The target is large ribosomal subunit protein uL23, from bacteria: MKLANSAVILWPAFTEKSEKLRSEKNIYVFFVNQKATKKQIEKSVEELFGVKVESVKTVNTHPKLKRKGAHAGYRSRYKKAYVKLVKGEIIQGFEAA

The starting antibody Fv, with its heavy chain (HC) and light chain (LC) each numbered sequentially: VH: QVQLVQSGAEVKKPGSSVKVSCKASGGTSKVYLVSWVRQAPGQGLEYLGWIIPVFDQPKYNEKFKGRVTITADKSTSTAYMELSSLRSEDTAVYYCARLEIIPASAGKLPEYWGQGTMVTVSS VL: DVVMTQSPLSLPVTLGQPASISCRSSQSLLSSDGNNLLYWFQQRPGQSPRRLIYKGSILASGVPDRFSGSGSGTDFTLKISRVEAEDVGVYYCMQYHEFPPTFGQGTKLEIK

Computed backbone of the complex, before any changes:
């Protein structure tokens, strides 16, 4: 199934755990469309941020642990993606968020 | 390169709302963050919140207890900040700032500021 | 909220001489990745703020190298090696270790 880039990547994760993965392992965590494939996620990240992706892993998220405000409306329609960038690729500006 | 132009000065009564716009011209990044900051006359800076328009993902300073709403219209490259239930303490210059989110290989991190919008709340 | 305290609040400087501004936070700004989430801004008279330094020491785009930032944890310093007339304005430190970002009170730099 093909999705537009804006329908694949929903928003970046901004937790302390996701920040550590980003800074230490060059792994960026995104909430993505439930139906998005790893290849679609890879392509969308590459096109949105202008970087090269080494690998993508996905896991389903269960909403019981995510009872915080702004994200409640998206829990039933998304999964997590762990996107590792090619060595030397870094996305600047995420720390401001 | 990128210019941020904000809407004009406003005079408001207590209890009303104001919506300030911030329109960008130029800019090459697909992903950017827009922040809103205010400065009361003769005082320092205070952060209101931000949005990443491509993700439609706002975040707010809890100090404002739901009085602030930050939105964006990607088709016009315009971000908005709406502050409701205005009080005299809300009298300030309101600034938008844009941070381009780019790969490190693209160079230094670009940041741009609007000219500011004076909002005066008086009874 | 994290409290940011600047000193001095007023800084008259002779043209061509160095200037130093101190910023202290109520808690450590060192993130788990080893970065200090501390930023310096300049606001010239009648102008919008602009970022000078991010992450304690990295110069923002277009900022002259006479500006430098140092420090770690709770104590940070902004230095100008030779003050020029265009450096007049108010300087703010800001933390983004915890949301919401918070600013110091500002340091007004003037040429005496």
């Amino acid at each position: 199934m093909k999705l537009a880039n804006s329908a694949v990547i929903l928003w970046p994760a901004f937790t302390e755990k996701s920040e550590k993965l980003r800074s230490e392992k060059n792994i960026y965590v995104f909430f993505v469309n439930q139906k998005a494939t790893k290849k679609q996620i890879e392509k969308s990240v590459e096109e949105l941020f202008g970087v090269k992706v080494e690998s993508v892993k996905t896991v389903n998220t269960h909403p019981k642990l995510k009872r915080k405000g702004a994200h409640a409306g998206y829990r039933s329609r998304y999964k997590k993606a762990y996107v590792k960038l090619v060595k030397g690729e870094i996305i600047q500006g995420f720390e401001a968020a | 390169q990128v210019q941020l132009v904000q809407s004009g000065a406003e005079v408001k009564k207590p209890g009303s709302s104001v919506k300030v716009s911030c329109k960008a011209s130029g800019g090459t990044s697909k992903v950017y963050l827009v922040s809103w900051v205010r400065q009361a006359p003769g005082q320092g800076l205070e952060y209101l919140g931000w949005i990443i328009p491509v993700f439609d993902q706002p975040k707010y300073n809890e100090k404002f207890k739901g009085r602030v709403t930050i939105t964006a219209d990607k088709s016009t490259s315009t971000a908005y900040m709406e502050l409701s239930s205005l009080r005299s303490e809300d009298t300030a210059v309101y600034y938008c700032a844009r941070l381009e989110i780019i790969p490190a290989s693209a160079g230094k991190l670009p940041e741009y500021w609007g000219q500011g919008t004076m909002v005066t709340v008086s009874s | 909220d994290v409290v940011m305290t600047q000193s001095p609040l007023s800084l008259p400087v002779t043209l061509g001489q160095p200037a130093s501004i101190s910023c202290r936070s109520s808690q450590s700004l060192l993130s788990s990745d080893g970065n200090n989430l501390l930023y310096w801004f300049q606001q010239r008279p009648g102008q919008s703020p602009r970022r000078l330094i991010y992450k304690g020491s990295i110069l923002a785009s277009g900022v002259p190298d006479r500006f430098s930032g140092s420090g770690s944890g709770t104590d940070f310093t902004l230095k100008i090696s030779r003050v020029e007339a265009e450096d007049v304005g108010v300087y703010y430190c800001m933390q983004y270790h915890e949301f919401p970002p918070t600013f110091g009170q500002g340091t007004k730099l003037e040429i005496k």

All structures and effects described here are computed predictions, unverified by measurement.

The first design changes LC serine 32 to glycine in CDR-L1, where the serine only grazes target Lys20 and Glu24. The edit is predicted to strengthen binding, so this design becomes the template, the best so far and the base for further edits. Glycine brushes target Ser23 and Glu24. Elsewhere, HC Gln57 gains contact with target Phe14, while some contacts with target Ile90, Glu95 and Ala96 lapse. Glycine's flexibility may let the binder settle differently, but the contacts offer no clear explanation.

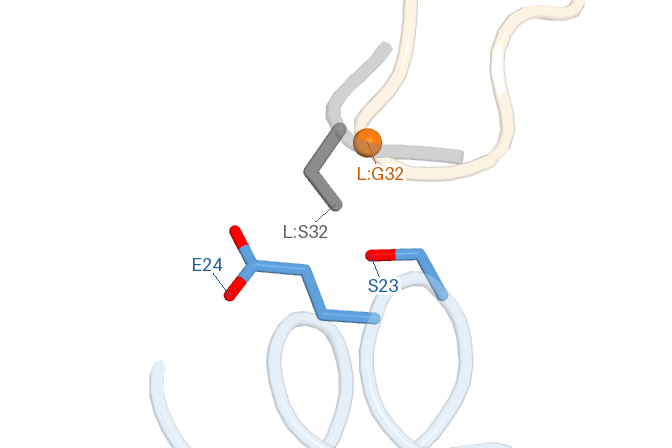
LC serine 32 (gray) to glycine (orange) beside target Ser23 and Glu24 (blue), with the old binder laid onto the new pose. Only one of the repeated predictions is pictured each time, with dashes for its possible hydrogen bonds; the description keeps to bonds found in a majority of the models.

HC phenylalanine 55 to leucine alters a CDR-H2 residue that rests against target Ile9, Trp11, Pro12 and Phe49. With leucine in place, affinity is expected to be far lower, and the template stands. No reliable pose emerges, so the new contacts are unknown. This hydrophobic patch probably needs the broad face of an aromatic ring.

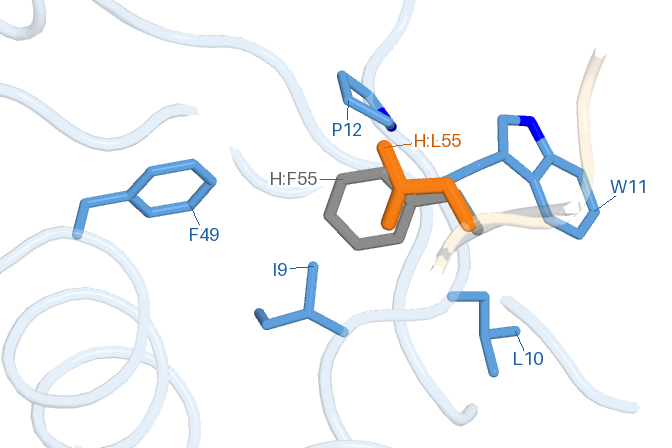
HC phenylalanine 55 to leucine, laid onto the earlier pose, with target Ile9, Leu10, Trp11, Pro12 and Phe49.

HC tryptophan 50 to valine replaces a CDR-H2 ring lying against target Phe14 and Ala97. Predicted affinity is diminished versus the template, so tryptophan stays. Valine makes no lasting target contact and is presumably too short to span the gap.

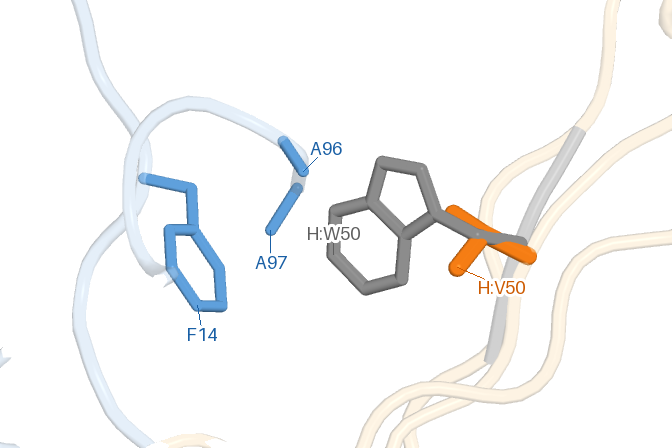
HC tryptophan 50 to valine, with target Phe14, Ala96 and Ala97.

In CDR-H3, the next design takes HC alanine 104 to tyrosine. The alanine touches target Gln92 and shares a backbone hydrogen bond with target Ile90. Modelled affinity is compromised, and the edit is dropped. Tyrosine keeps both interactions and others appear elsewhere, so the contacts do not explain the loss.

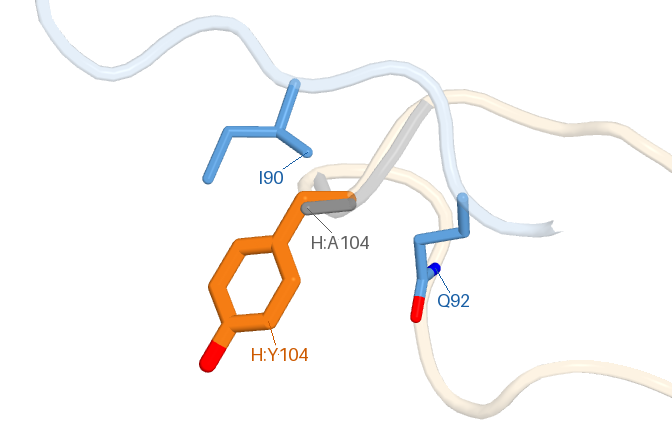
HC alanine 104 to tyrosine, with target Ile90 and Gln92.

LC aspartate 33 to lysine reverses the charge of a CDR-L1 residue that just reaches target Ser23. The edit is predicted to weaken binding and is not kept. Lysine forms a backbone hydrogen bond with that serine and leans on target Asn26. These gains may be outweighed by a local preference for negative charge.

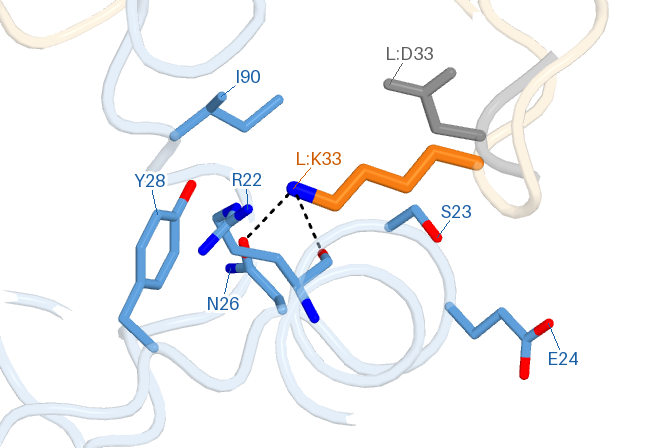
LC aspartate 33 to lysine, with target Arg22, Ser23, Glu24 and Asn26.

HC valine 54 to tyrosine changes a CDR-H2 residue with no consistent target contact. Once tyrosine is in the sequence, computed affinity is higher, and this design becomes the template. Tyrosine meets target Leu48, and HC Gln57 gains a hydrogen bond to the backbone of target Pro12. A side chain longer than valine probably helps by reaching toward the leucine's nonpolar surface.

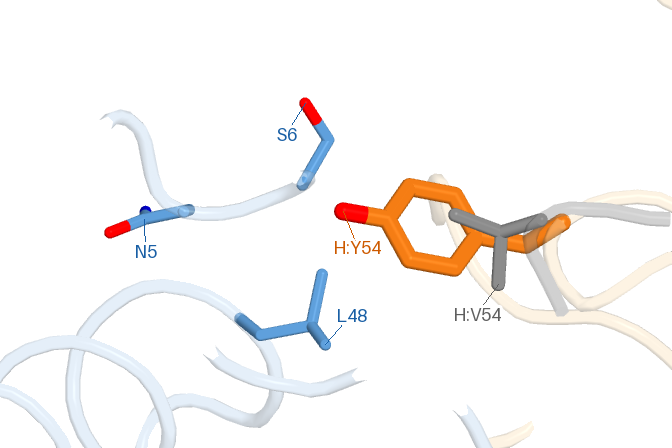
HC valine 54 to tyrosine, with target Asn5, Ser6 and Leu48.

LC histidine 97 to phenylalanine, in CDR-L3, also changes a residue without a stable target contact. Predicted affinity falls far below the template's, so histidine stays. Phenylalanine finds no partner on the target either, and HC Gln57 loses its bond to target Pro12. Histidine may support the loop's shape, though the contacts leave so large a loss unexplained.

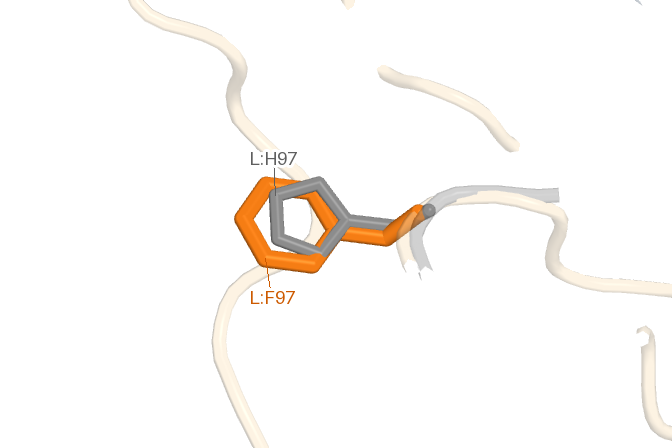
LC histidine 97 to phenylalanine, with the old binder laid onto the new pose and no target residue close enough to draw.

In the same loop, LC proline 101 to histidine replaces another residue with no steady hold on the target. Modelled affinity is improved, making this design the template. Histidine donates or accepts a hydrogen bond at the backbone of target Ala96, and LC Tyr96 settles against target Glu95. The gain plausibly comes from that bond, which proline's side chain cannot form.

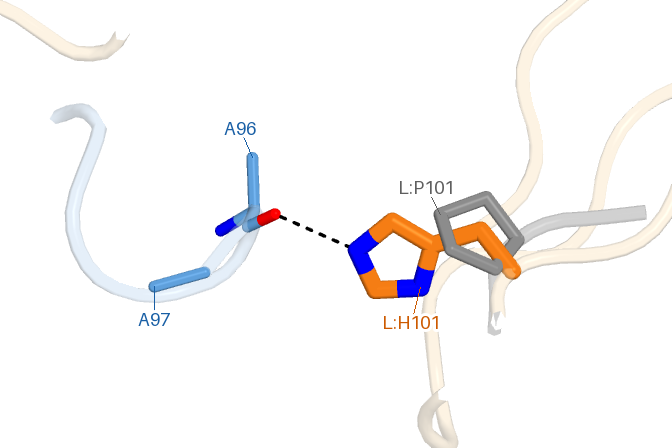
LC proline 101 to histidine, with target Ala96 and Ala97.

Back in CDR-H2, the edit is HC glutamine 57 to methionine. Glutamine bonds to the backbone of target Pro12 and touches target Phe14 and His71. The edit leaves predicted binding about unchanged and is not adopted. Methionine lies against target Pro12 and Phe14, so nonpolar packing may offset the missing hydrogen bond.

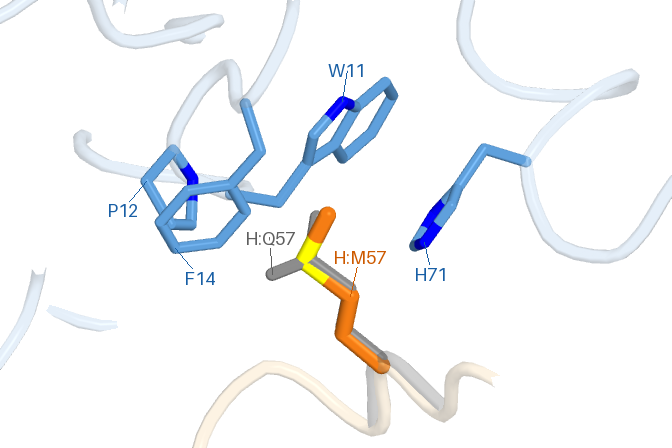
HC glutamine 57 to methionine, with target Trp11, Pro12, Phe14 and His71.

HC isoleucine 102 to methionine alters a CDR-H3 residue whose backbone hydrogen-bonds to that of target Gln92. With methionine present, affinity is expected to be much the same, and the template stands. The bond persists, and HC Ala104 gains packing against target Ile90. A contact made through the backbone probably accommodates either side chain.

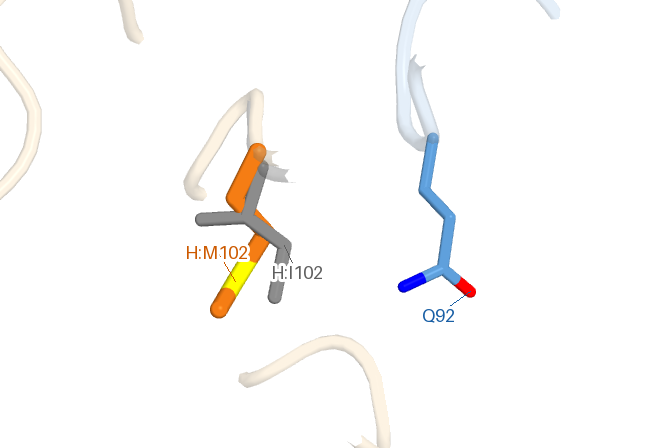
HC isoleucine 102 to methionine, with target Gln92.

LC alanine 60 to serine adds a hydroxyl at a CDR-L2 position that makes no regular target contact. The template's predicted affinity is roughly retained, and alanine stays. Serine does not engage the target either, likely because it sits too far away.

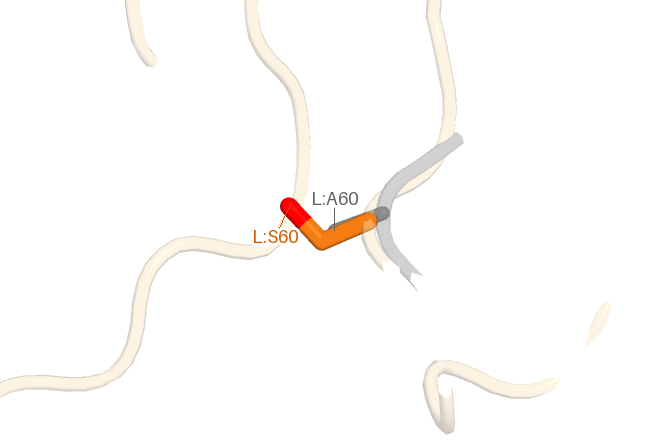
LC alanine 60 to serine, with no target residue close enough to draw.

LC tyrosine 96 to histidine changes a CDR-L3 ring resting on target Glu95 and Ala96. Computed affinity is essentially unaltered, so tyrosine remains. Histidine still touches target Glu95 and adds a hydrogen bond to its backbone, perhaps compensating for the lost alanine contact.

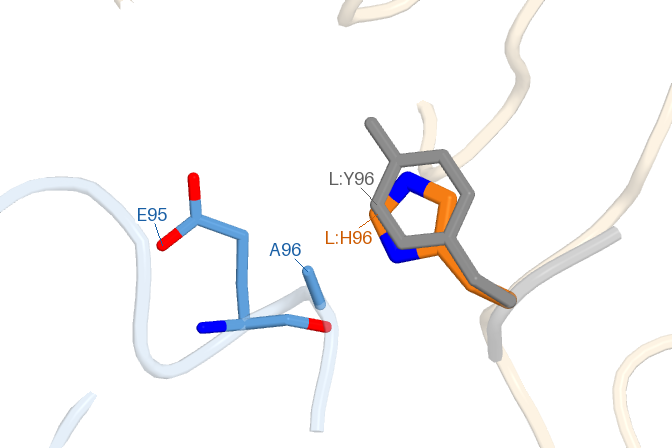
LC tyrosine 96 to histidine, with target Glu95 and Ala96.

The next design takes LC aspartate 33 to threonine. In the current template, aspartate touches target Ser23 and shares a backbone hydrogen bond with it. The edit is predicted to weaken binding and is set aside. Threonine keeps the contact without the bond. HC Gln57 also loses its bond to target Pro12, while HC Tyr54 gains one to target Ser6. Since lysine makes the backbone bond at this position and still fares worse, loss of negative charge is the likelier common cause.

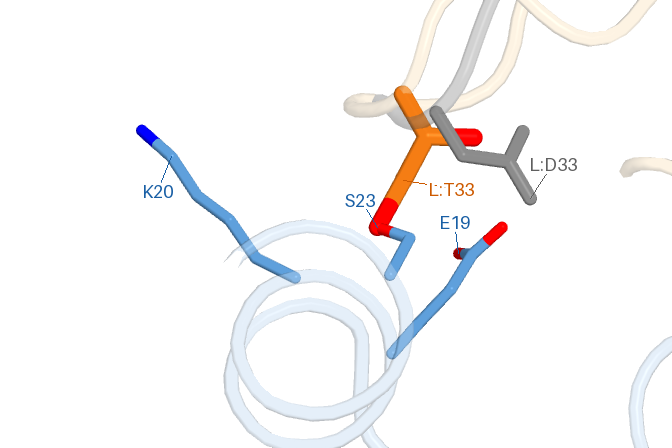
LC aspartate 33 to threonine near target Glu19, Lys20 and Ser23, with the old binder laid onto the new pose.

In CDR-H1, HC valine 31 to methionine lengthens a side chain that contacts target Leu48 and Phe49. After the edit, expected affinity is about the same, and valine stays. Methionine holds both contacts, suggesting that a flexible nonpolar chain can fill the same role.

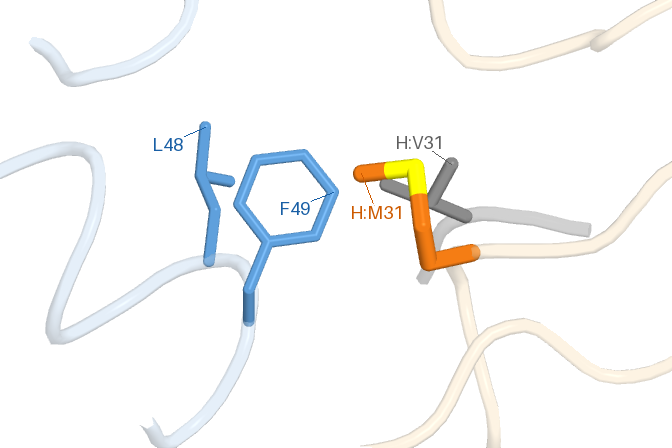
HC valine 31 to methionine, with target Leu48 and Phe49.

HC valine 31 to tyrosine puts a ring where valine meets those same two residues. Predicted affinity is diminished versus the template, which stands. Tyrosine touches target Leu48 but not Phe49, and HC Phe55 loses contact with target Ile9. The rigid ring probably fits less easily than valine or methionine and disturbs neighboring packing.

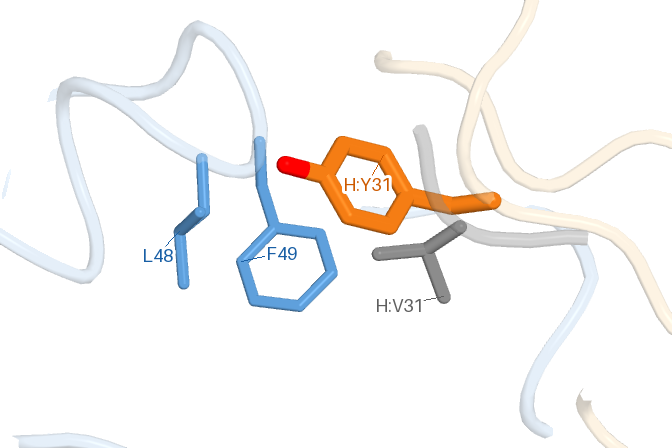
HC valine 31 to tyrosine, with target Leu48 and Phe49.

HC tyrosine 54 to isoleucine replaces the CDR-H2 ring lying against target Leu48. Modelled affinity is largely unaltered, and tyrosine is kept. Isoleucine only skims the leucine, which suggests that modest reach beyond valine suffices and that close aromatic packing is unnecessary.

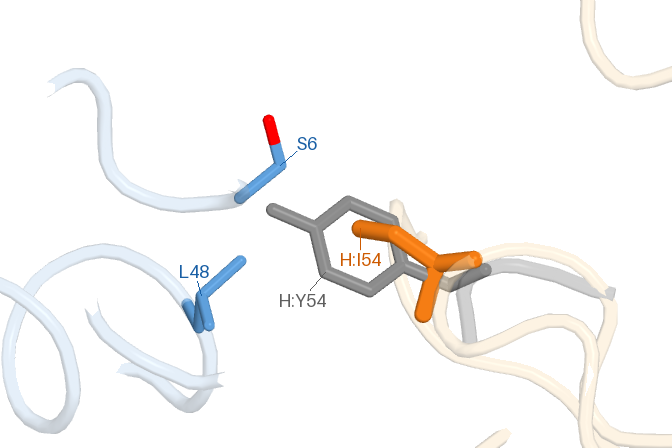
HC tyrosine 54 to isoleucine, with target Ser6 and Leu48.

The best design overall carries LC serine 32 to glycine, HC valine 54 to tyrosine and LC proline 101 to histidine. It is predicted to bind far better than the starting antibody, with a confidently modelled interface.

Its sequence is: VH: QVQLVQSGAEVKKPGSSVKVSCKASGGTSKVYLVSWVRQAPGQGLEYLGWIIPYFDQPKYNEKFKGRVTITADKSTSTAYMELSSLRSEDTAVYYCARLEIIPASAGKLPEYWGQGTMVTVSS VL: DVVMTQSPLSLPVTLGQPASISCRSSQSLLSGDGNNLLYWFQQRPGQSPRRLIYKGSILASGVPDRFSGSGSGTDFTLKISRVEAEDVGVYYCMQYHEFPHTFGQGTKLEIK

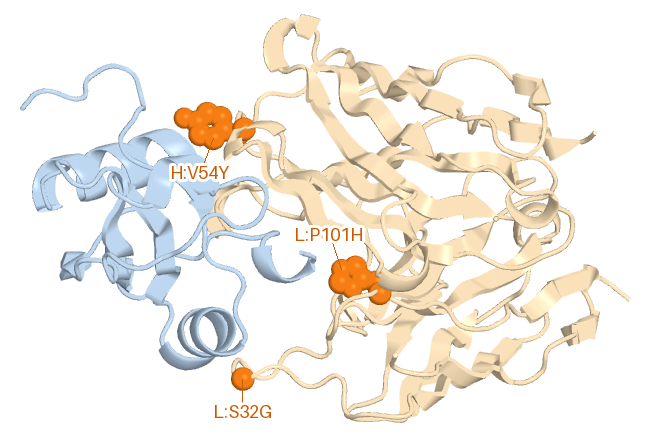
The final complex, with the target pale blue, the binder pale orange and side chains that differ from the start as orange spheres.

The predictions favor a binder that covers this target's nonpolar surface with large aromatics: HC Phe55 against target Ile9 through Pro12, and HC Trp50 against target Phe14 and Ala97. Near target Leu48, they favor valine or methionine at HC 31 and tyrosine or isoleucine at HC 54. CDR-H3 supplies backbone hydrogen bonds to target Ile90 and Gln92, while the untested HC Ile101 covers target Phe49, Gly93 and Phe94.

On the light chain, the predictions favor glycine at LC 32, aspartate at LC 33, tyrosine or histidine at LC 96, and a histidine at LC 101 that can bond to the target's backbone. They argue against smaller aliphatic residues at HC 50 and HC 55, tyrosine at HC 31 or HC 104, and removing the negative charge at LC 33. They also strongly disfavor phenylalanine at LC 97, even though that position makes no steady contact with the target.